Side-chain swaps in a minibinder against a SnoaL-like protein

The target is a bacterial SnoaL-like domain-containing protein.

Target sequence: MSRTLTRALLVITALFSEVPAMAASPEENRKVITDYYAAYAAGDMSKVADFFADDIEWHIPGHHPLAGTKRGKAEVAAFFQQLGKAGFRAELIALMADENWVIDMHRGWSNREVGNVDTIWVLAFRIENGKIREARNFSYDQAAADTFFWQVYPLKPLPERLAD

Starting binder sequence: MFEQLKAIAEQALNAEDLDDLEEVQASIDEMVEENEGGEMPEDVQYNLIYLSELIYDALRSDEEMRKLLFEALRNKAKEALEYVDEQ

Computed backbone of the complex, before any changes:
């Protein structure tokens, strides 16, 4: 009797657990982004990719070498690996969420010897199934951002870059 | 210049190991040196920079990250080929 009832309860529980009642709440969506930020801060870029949907699109605005839409986990992970070399830092100002979106506002700056940026950025994340499905970056000062990225990523032979 | 970028992108698309990546980078470096002081279209520069940065990272990454970077490299190589075909 007890084994049969336990198995029946597990089947019923599993069925209810697979219903849309697991649809994300604003708090669950915000947690996806804060956990993603923690993984990024830890420097584990392969773990960072676990937060991305397989078909993620990340829209980087501007007219500079890193601009454009990154499609798929590999391109997005590679972009953040490259962005890390820019010495870019962020201080979160606000993080707001609803059932589908997380909106980040942060101060983003660099502290290089030459060629720096310091402005406000907004990120709009669309969350699906606990993953970042789409992200769009907005810069308060896109002209400054463009100038900065051209200074960070000049076209030079590989040996000169390795000496950096 | 577009034919040279096409050749580089085809090399990158077919790269399978670190030796192949070094050969692609050597081709990029040669193109950059050959066009030093000239005017390289901005979109050609974008393609070369992005391919070169992916190669740089792949040469310095562990195996897990390198798998992602090879995939990203193949995707960017395809984008570069599409760009050349439009010219």
């Amino acid at each position: 009797m007890s084994r049969t009832l336990t198995r029946a309860l597990l089947v019923i529980t599993a069925l209810f657990s697979e219903v849309p009642a697991m649809a994300a709440s604003p708090e669950e969506n915000r947690k996806v982004i804060t956990d993603y930020y923690a993984a990024y801060a830890a420097g584990d870029m392969s773990k960072v990719a676990d937060f991305f949907a397989d078909d993620i699109e990340w829209h980087i605005p501007g007219h500079h070498p890193l601009a454009g839409t990154k499609r798929g986990k590999a391109e997005v992970a590679a972009f953040f690996q490259q962005l890390g070399k820019a010495g870019f830092r962020a201080e979160l100002i606000a993080l707001m969420a609803d059932e589908n979106w997380v909106i980040d506002m942060h101060r983003g700056w660099s502290n290089r010897e030459v060629g720096n940026v310091d402005t406000i950025w907004v990120l709009a994340f669309r969350i699906e199934n606990g993953k970042i499905r789409e992200a769009r970056n907005f810069s308060y000062d896109q002209a400054a951002a463009d100038t900065f990225f051209w200074q960070v990523y000049p076209l030079k032979p590989l040996p000169e870059r390795l000496a950096d | 210049m577009f034919e040279q970028l096409k050749a580089i992108a085809e090399q990158a698309l077919n790269a399978e190991d670190l030796d192949d990546l070094e050969e692609v980078q050597a081709s990029i470096d040669e193109m950059v040196e050959e066009n030093e002081g000239g005017e390289m279209p901005e979109d050609v520069q974008y393609n070369l920079i992005y391919l070169s940065e992916l190669i740089y990272d792949a040469l310095r990454s562990d195996e897990e990250m390198r798998k992602l970077l090879f995939e990203a490299l193949r995707n960017k190589a395809k984008e570069a080929l599409e760009y050349v075909d439009e010219q």

All structures and outcomes here are computer predictions, and none has been measured.

Mutant 1. The starting binder, our first template, receives glutamine in place of Tyr46 and serine in place of Asp57, both in helix 3. Tyr46 lies against the target's His63, His64, Pro65 and Trp150, hydrogen-bonding to the histidines' backbone; Asp57 touches target Gln81 and forms a salt bridge with Lys85. Computed binding goes up sharply, and this mutant becomes the template. Gln46 hydrogen-bonds to the backbone of target His64 and Ala67, while Ser57 gives up the salt bridge. A flexible amide may suit that loop better than a ring, though neither swap is tested alone.

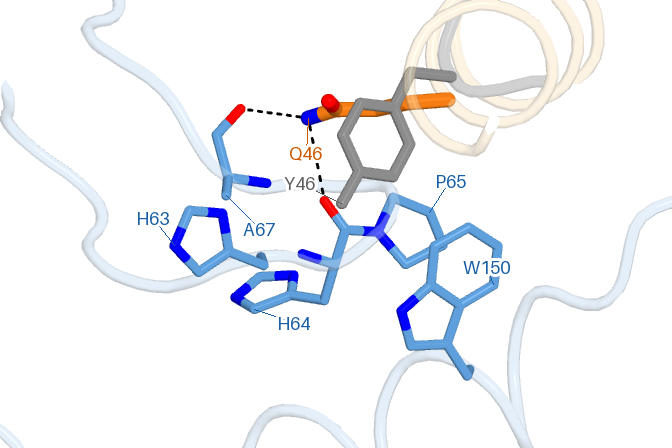
Glutamine in place of Tyr46, with the old side chain gray, the new one orange, and target His63, His64, Pro65, Ala67 and Trp150 blue. Throughout, dashed lines are the polar contacts of just the one model drawn; the text counts only contacts that most of the models share.

Mutant 2. Helix 4 takes glycine in place of Leu69, which rests on the target's Ala78. The swap is predicted to weaken binding greatly. Gly69 only grazes target Ala74, so the likely costs are a lost hydrophobic contact and a less stable helix.

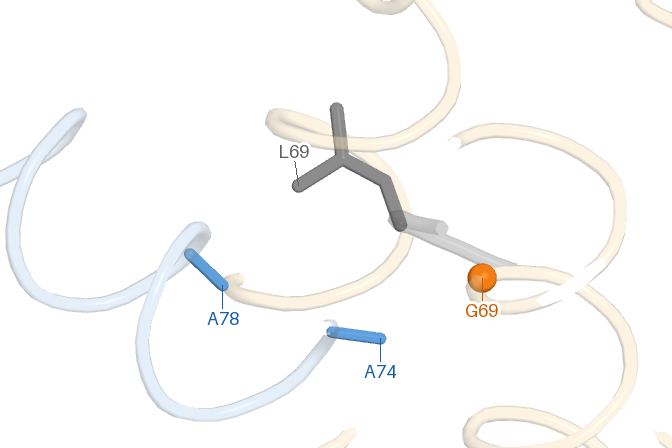
Glycine in place of Leu69, near target Ala74 and Ala78.

Mutant 3. This mutant has tryptophan in place of Tyr50 and tyrosine in place of Glu53. Tyr50 touches the target's Leu66 and hydrogen-bonds to Lys70 and Gln82; Glu53 meets target Gln82 and Tyr153 and forms salt bridges with Lys85 and Arg161. The pair is predicted to be very harmful. No reliable binding arrangement emerges, perhaps through added bulk, lost charge pairing or both.

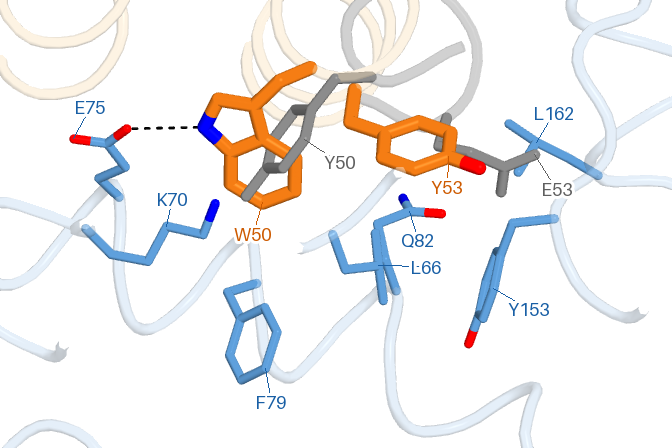
Tryptophan in place of Tyr50 and tyrosine in place of Glu53, amid target Leu66, Lys70, Gln82 and Tyr153.

Mutant 4. Next come arginine in place of Gln46, which contacts the target's His64, Pro65 and Ala67, and isoleucine in place of Glu53, the partner of target Lys85 and Arg161. Computed binding goes down steeply. The binder shifts: Arg46 keeps the hydrogen bond to His64 but not to Ala67, and Ile53 settles against target Ala78 and Gln82. Losing the salt bridges is a plausible cause, but Arg46 may contribute.

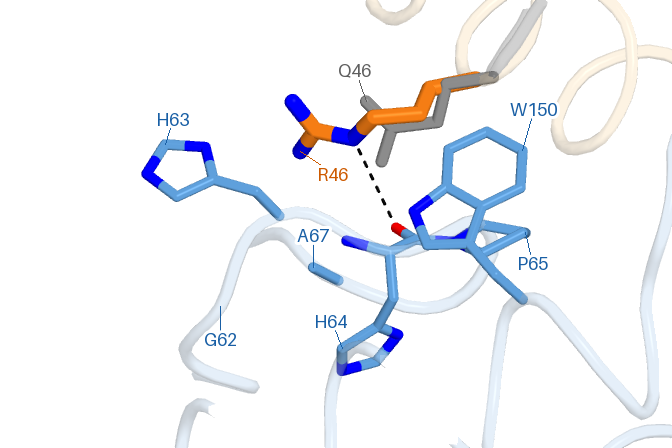
Arginine in place of Gln46, beside target His64, Pro65, Ala67 and Trp150.

Mutant 5. The binder gets alanine in place of Ser57, which only brushes the target's Gln81 and Gln82. This is predicted to weaken binding severely, leaving no dependable model of the complex. A polar group may matter here, but such faint contacts do not explain so large an effect.

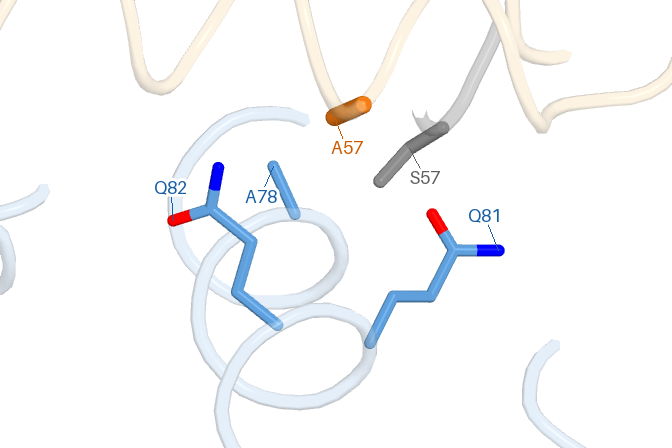
Alanine in place of Ser57, near target Ala78, Gln81 and Gln82.

Mutant 6. Helix 3 takes valine in place of Ile49 and histidine in place of Tyr56. Ile49 nestles among the target's Pro65, Trp150, Tyr153, Pro154 and Leu155, and Tyr56 leans on target Leu158 and Leu162. Together the swaps are predicted to be helpful, and both enter the template. Val49 retains Pro65, Tyr153 and Leu155, and His56 retains Leu162. Smaller side chains may seat the helix more comfortably, although the contacts show no clear gain and neither swap can be singled out.

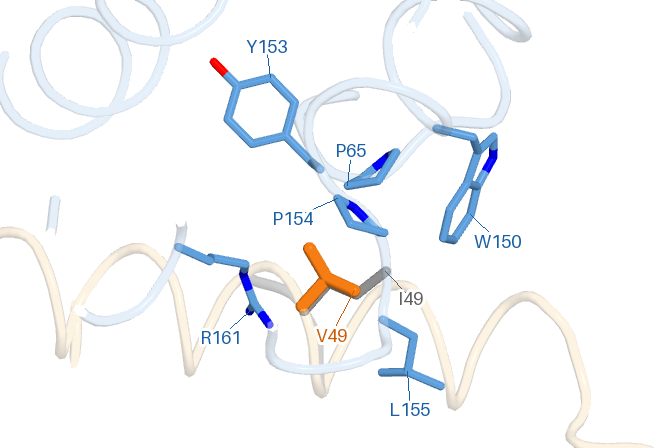
Valine in place of Ile49, among target Pro65, Trp150, Tyr153, Pro154 and Leu155.

Mutant 7. The same positions now carry aspartate in place of Val49 and aspartate in place of His56, residues that touch the target's Pro65, Tyr153 and Leu155, and its Leu162, respectively. Computed binding drops a long way. The binder finds no convincing placement, probably because carboxylates are costly to bury against nonpolar surfaces.

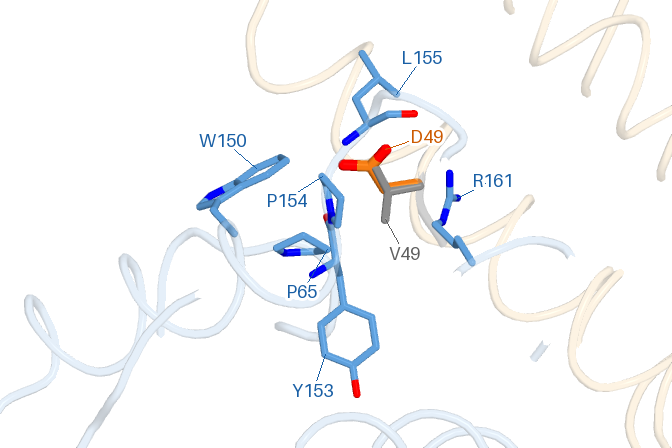
Aspartate in place of Val49, laid onto the template's pose near target Pro65, Tyr153 and Leu155.

Mutant 8. Here we have tryptophan in place of Glu36, a loop residue with no steady target contact, and leucine in place of Tyr50, which lies against the target's Leu66 and Gln82. The combination is predicted to weaken binding substantially. Trp36 reaches target Lys156 and Pro157, but Leu50 scarcely meets Pro65, Leu66 or Gln82. Leucine may be too short to fill the ring's space, though either swap could be responsible.

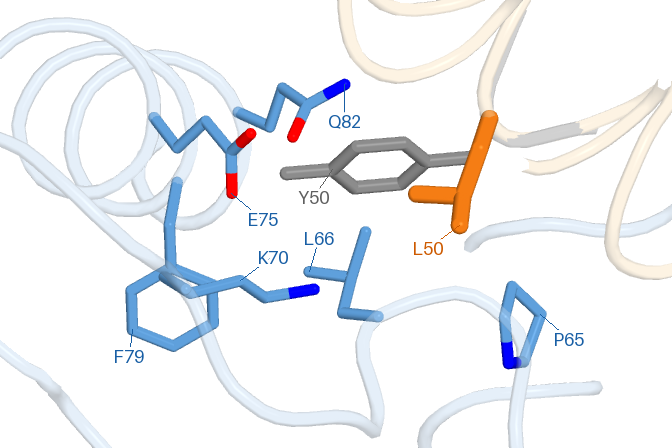
Leucine in place of Tyr50, near target Pro65, Leu66 and Gln82.

Mutant 9. The swap is tryptophan in place of Arg60, a helix 3 residue just within reach of the target's Asp164. It is predicted to be highly harmful, and the modelled complex becomes uncertain. A loose electrostatic attraction may be lost, but the old contact is too slight to say.

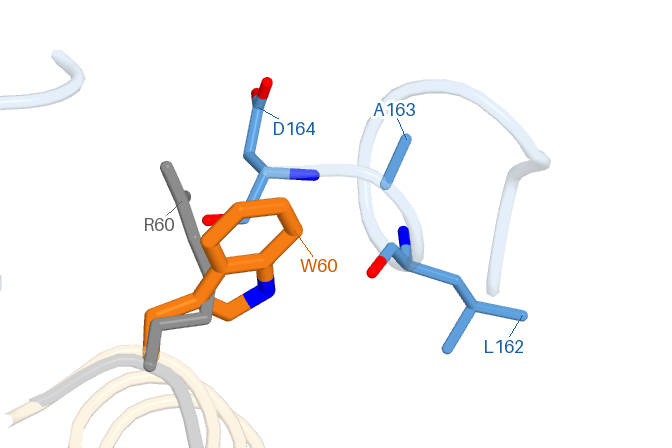
Tryptophan in place of Arg60, laid onto the template's pose near target Leu162, Ala163 and Asp164.

Mutant 10. Helix 3 receives serine in place of Gln45, which touches the target's Trp150 and Leu155. Computed binding goes up, making this the new template. Ser45 keeps both partners, and binder Glu42 leaves Trp150. In helix 2, Gln25 now touches target Leu158, Asp29 hydrogen-bonds to that residue's backbone, and Val32 reaches target Lys156. The shorter side chain may let this stretch of the target settle closer.

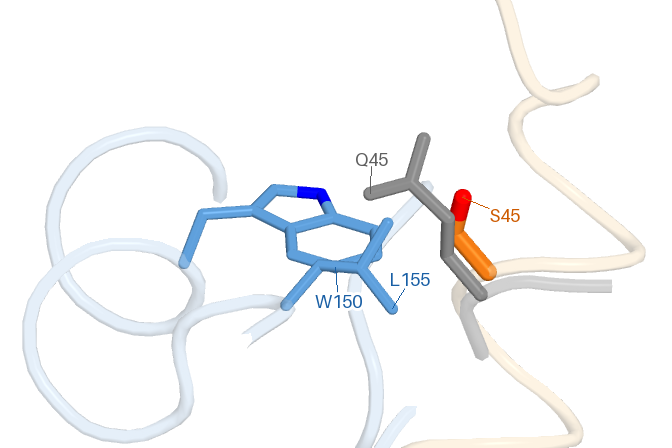
Serine in place of Gln45, beside target Trp150 and Leu155.

Mutant 11. This one has aspartate in place of Ser27, which makes no lasting target contact from helix 2, and glutamate in place of Ser61, a loop residue skimming the target's Gln81. A large fall in computed binding follows, with no trustworthy pose. Both swaps add negative charge, but the contacts offer no explanation.

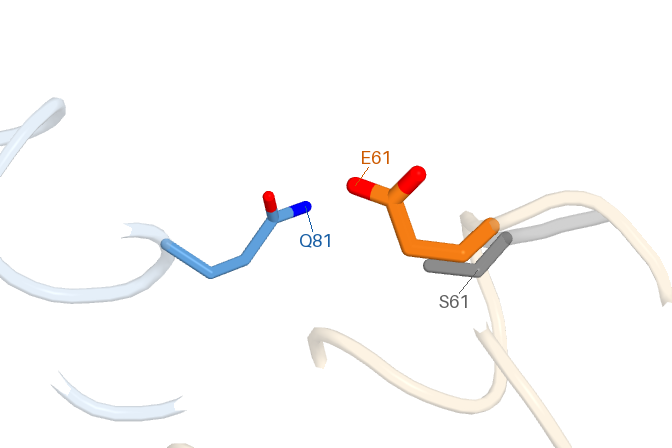
Glutamate in place of Ser61, laid onto the template's pose near target Gln81.

Mutant 12. The loop after helix 3 takes glycine in place of Asp62, which has no steady partner on the target. The swap is predicted to weaken binding markedly. Gly62 has no partner either, yet binder Tyr50 loses target Pro65. The effect is presumably indirect, perhaps through a floppier link between helices 3 and 4.

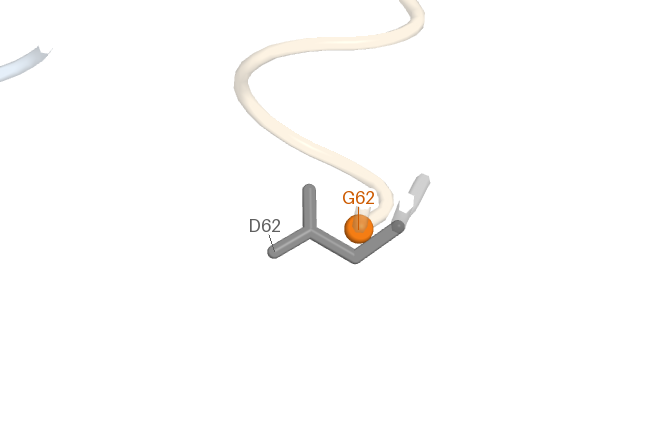
Glycine in place of Asp62, with no target residue close enough to be drawn.

Mutant 13. The swaps are phenylalanine in place of Asp29 and serine in place of Glu36. Asp29 touches the target's Pro157 and hydrogen-bonds to the backbone of Leu158, while Glu36 sits near the like-charged target Glu160. Computed binding goes far down, and no credible arrangement remains. Any relief of repulsion may be outweighed by the lost hydrogen bond.

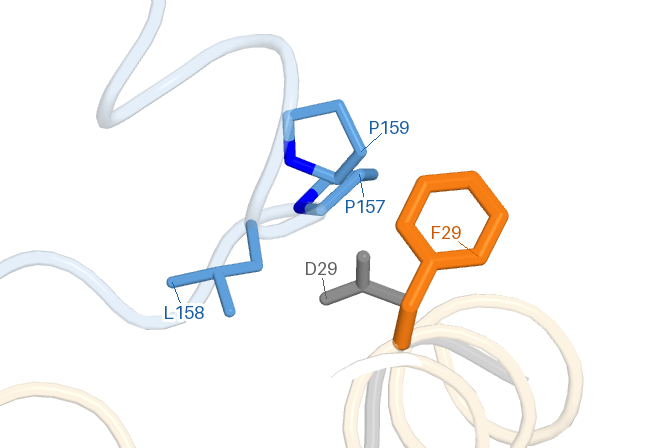
Phenylalanine in place of Asp29, beside target Pro157, Leu158 and Pro159.

Mutant 14. The binder gets glycine in place of Glu33, which rests on the target's Pro157, and tyrosine in place of Glu71, which rests on target Ala74. The pair is predicted to be strongly harmful. With no reliable pose to inspect, a loosened helix 2 and crowding at helix 4 are both possible reasons.

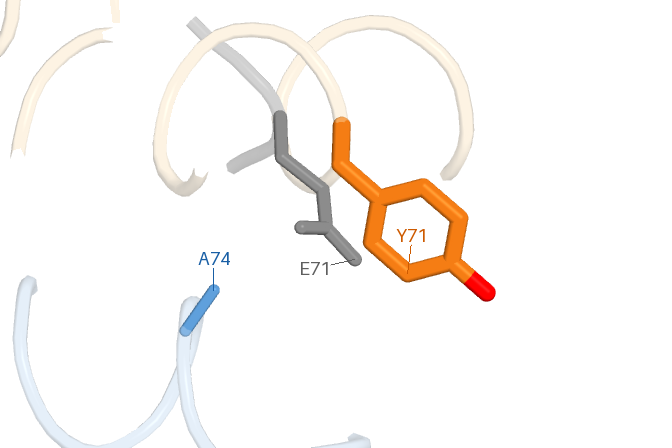
Tyrosine in place of Glu71, beside target Ala74.

Mutant 15. Two earlier swaps are combined: glutamate in place of Ser61, which skims the target's Gln81, and glycine in place of Asp62, which lacks a steady contact. Computed binding goes down heavily. Glu61 and binder Ser57 both hydrogen-bond to Gln81, but binder Ser45 loses target Leu155. The new bonds apparently cannot offset the glycine, whose predicted cost was already large in mutant 12.

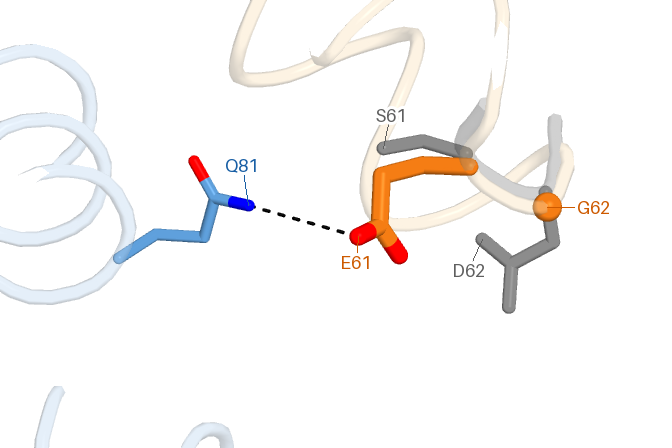
Glutamate in place of Ser61 and glycine in place of Asp62, near target Gln81.

Mutant 16. Helix 3 carries lysine in place of Glu53, which touches the target's Tyr153 and pairs with Lys85 and Arg161. The charge reversal is predicted to weaken binding drastically. No settled pose is found, probably because lysine repels both former partners. This fits mutants 3 and 4, which also remove the acid.

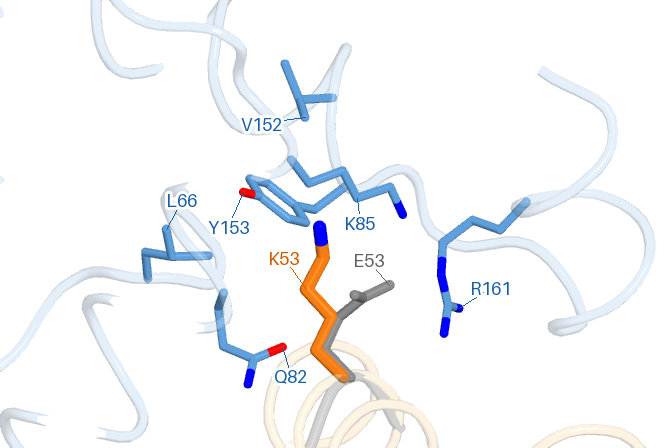
Lysine in place of Glu53, laid onto the template's pose near target Lys85, Tyr153 and Arg161.

Mutant 17. The sole swap is phenylalanine in place of Asp29, which contacts the target's Pro157 and the backbone of Leu158. It is predicted to be very harmful. Phe29 cannot make the hydrogen bond and only grazes target Arg161, while binder Met40 loses target Leu155. This swap could by itself account for mutant 13.

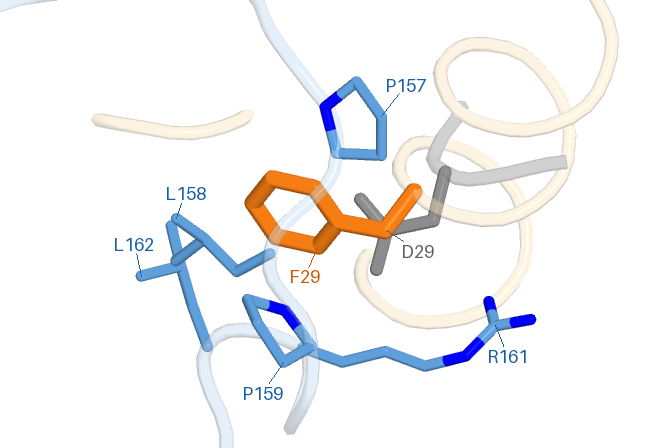
Phenylalanine in place of Asp29, near target Pro157, Leu158 and Arg161.

The best design is mutant 10, which carries Ser45, Gln46, Val49, His56 and Ser57. Its interface is modelled with confidence, and it is predicted to bind far more strongly than the starting binder.

Final binder sequence: MFEQLKAIAEQALNAEDLDDLEEVQASIDEMVEENEGGEMPEDVSQNLVYLSELIHSALRSDEEMRKLLFEALRNKAKEALEYVDEQ

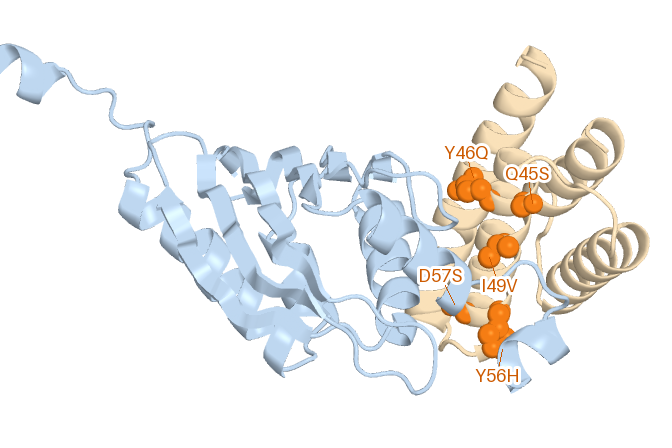
The final complex, with the target pale blue, the binder pale orange and the side chains that differ from the start as orange spheres.

For this target, the predictions favor an acid at binder position 53, facing target Lys85 and Arg161, and an aspartate at 29 to hydrogen-bond to the backbone of target Leu158. They favor leucine at 69 against target Ala78, and small polar residues at 45, beside target Trp150 and Leu155, and at 57, which in the final design hydrogen-bonds to target Gln82. With less certainty, since these positions changed only in pairs, they favor glutamine at 46 against the target's His64 loop, a compact hydrophobic residue at 49 among target Pro65, Tyr153 and Leu155, tyrosine at 50 against target Leu66, and histidine at 56 against target Leu158 and Leu162.

The predictions argue against a positive charge at binder position 53, bulky aromatics at 29 or 60, alanine at 57, glycine at 62 or 69, and acids placed together at 49 and 56. Even binder residues with little or no target contact deserve caution, since swapping them can sharply lower computed binding.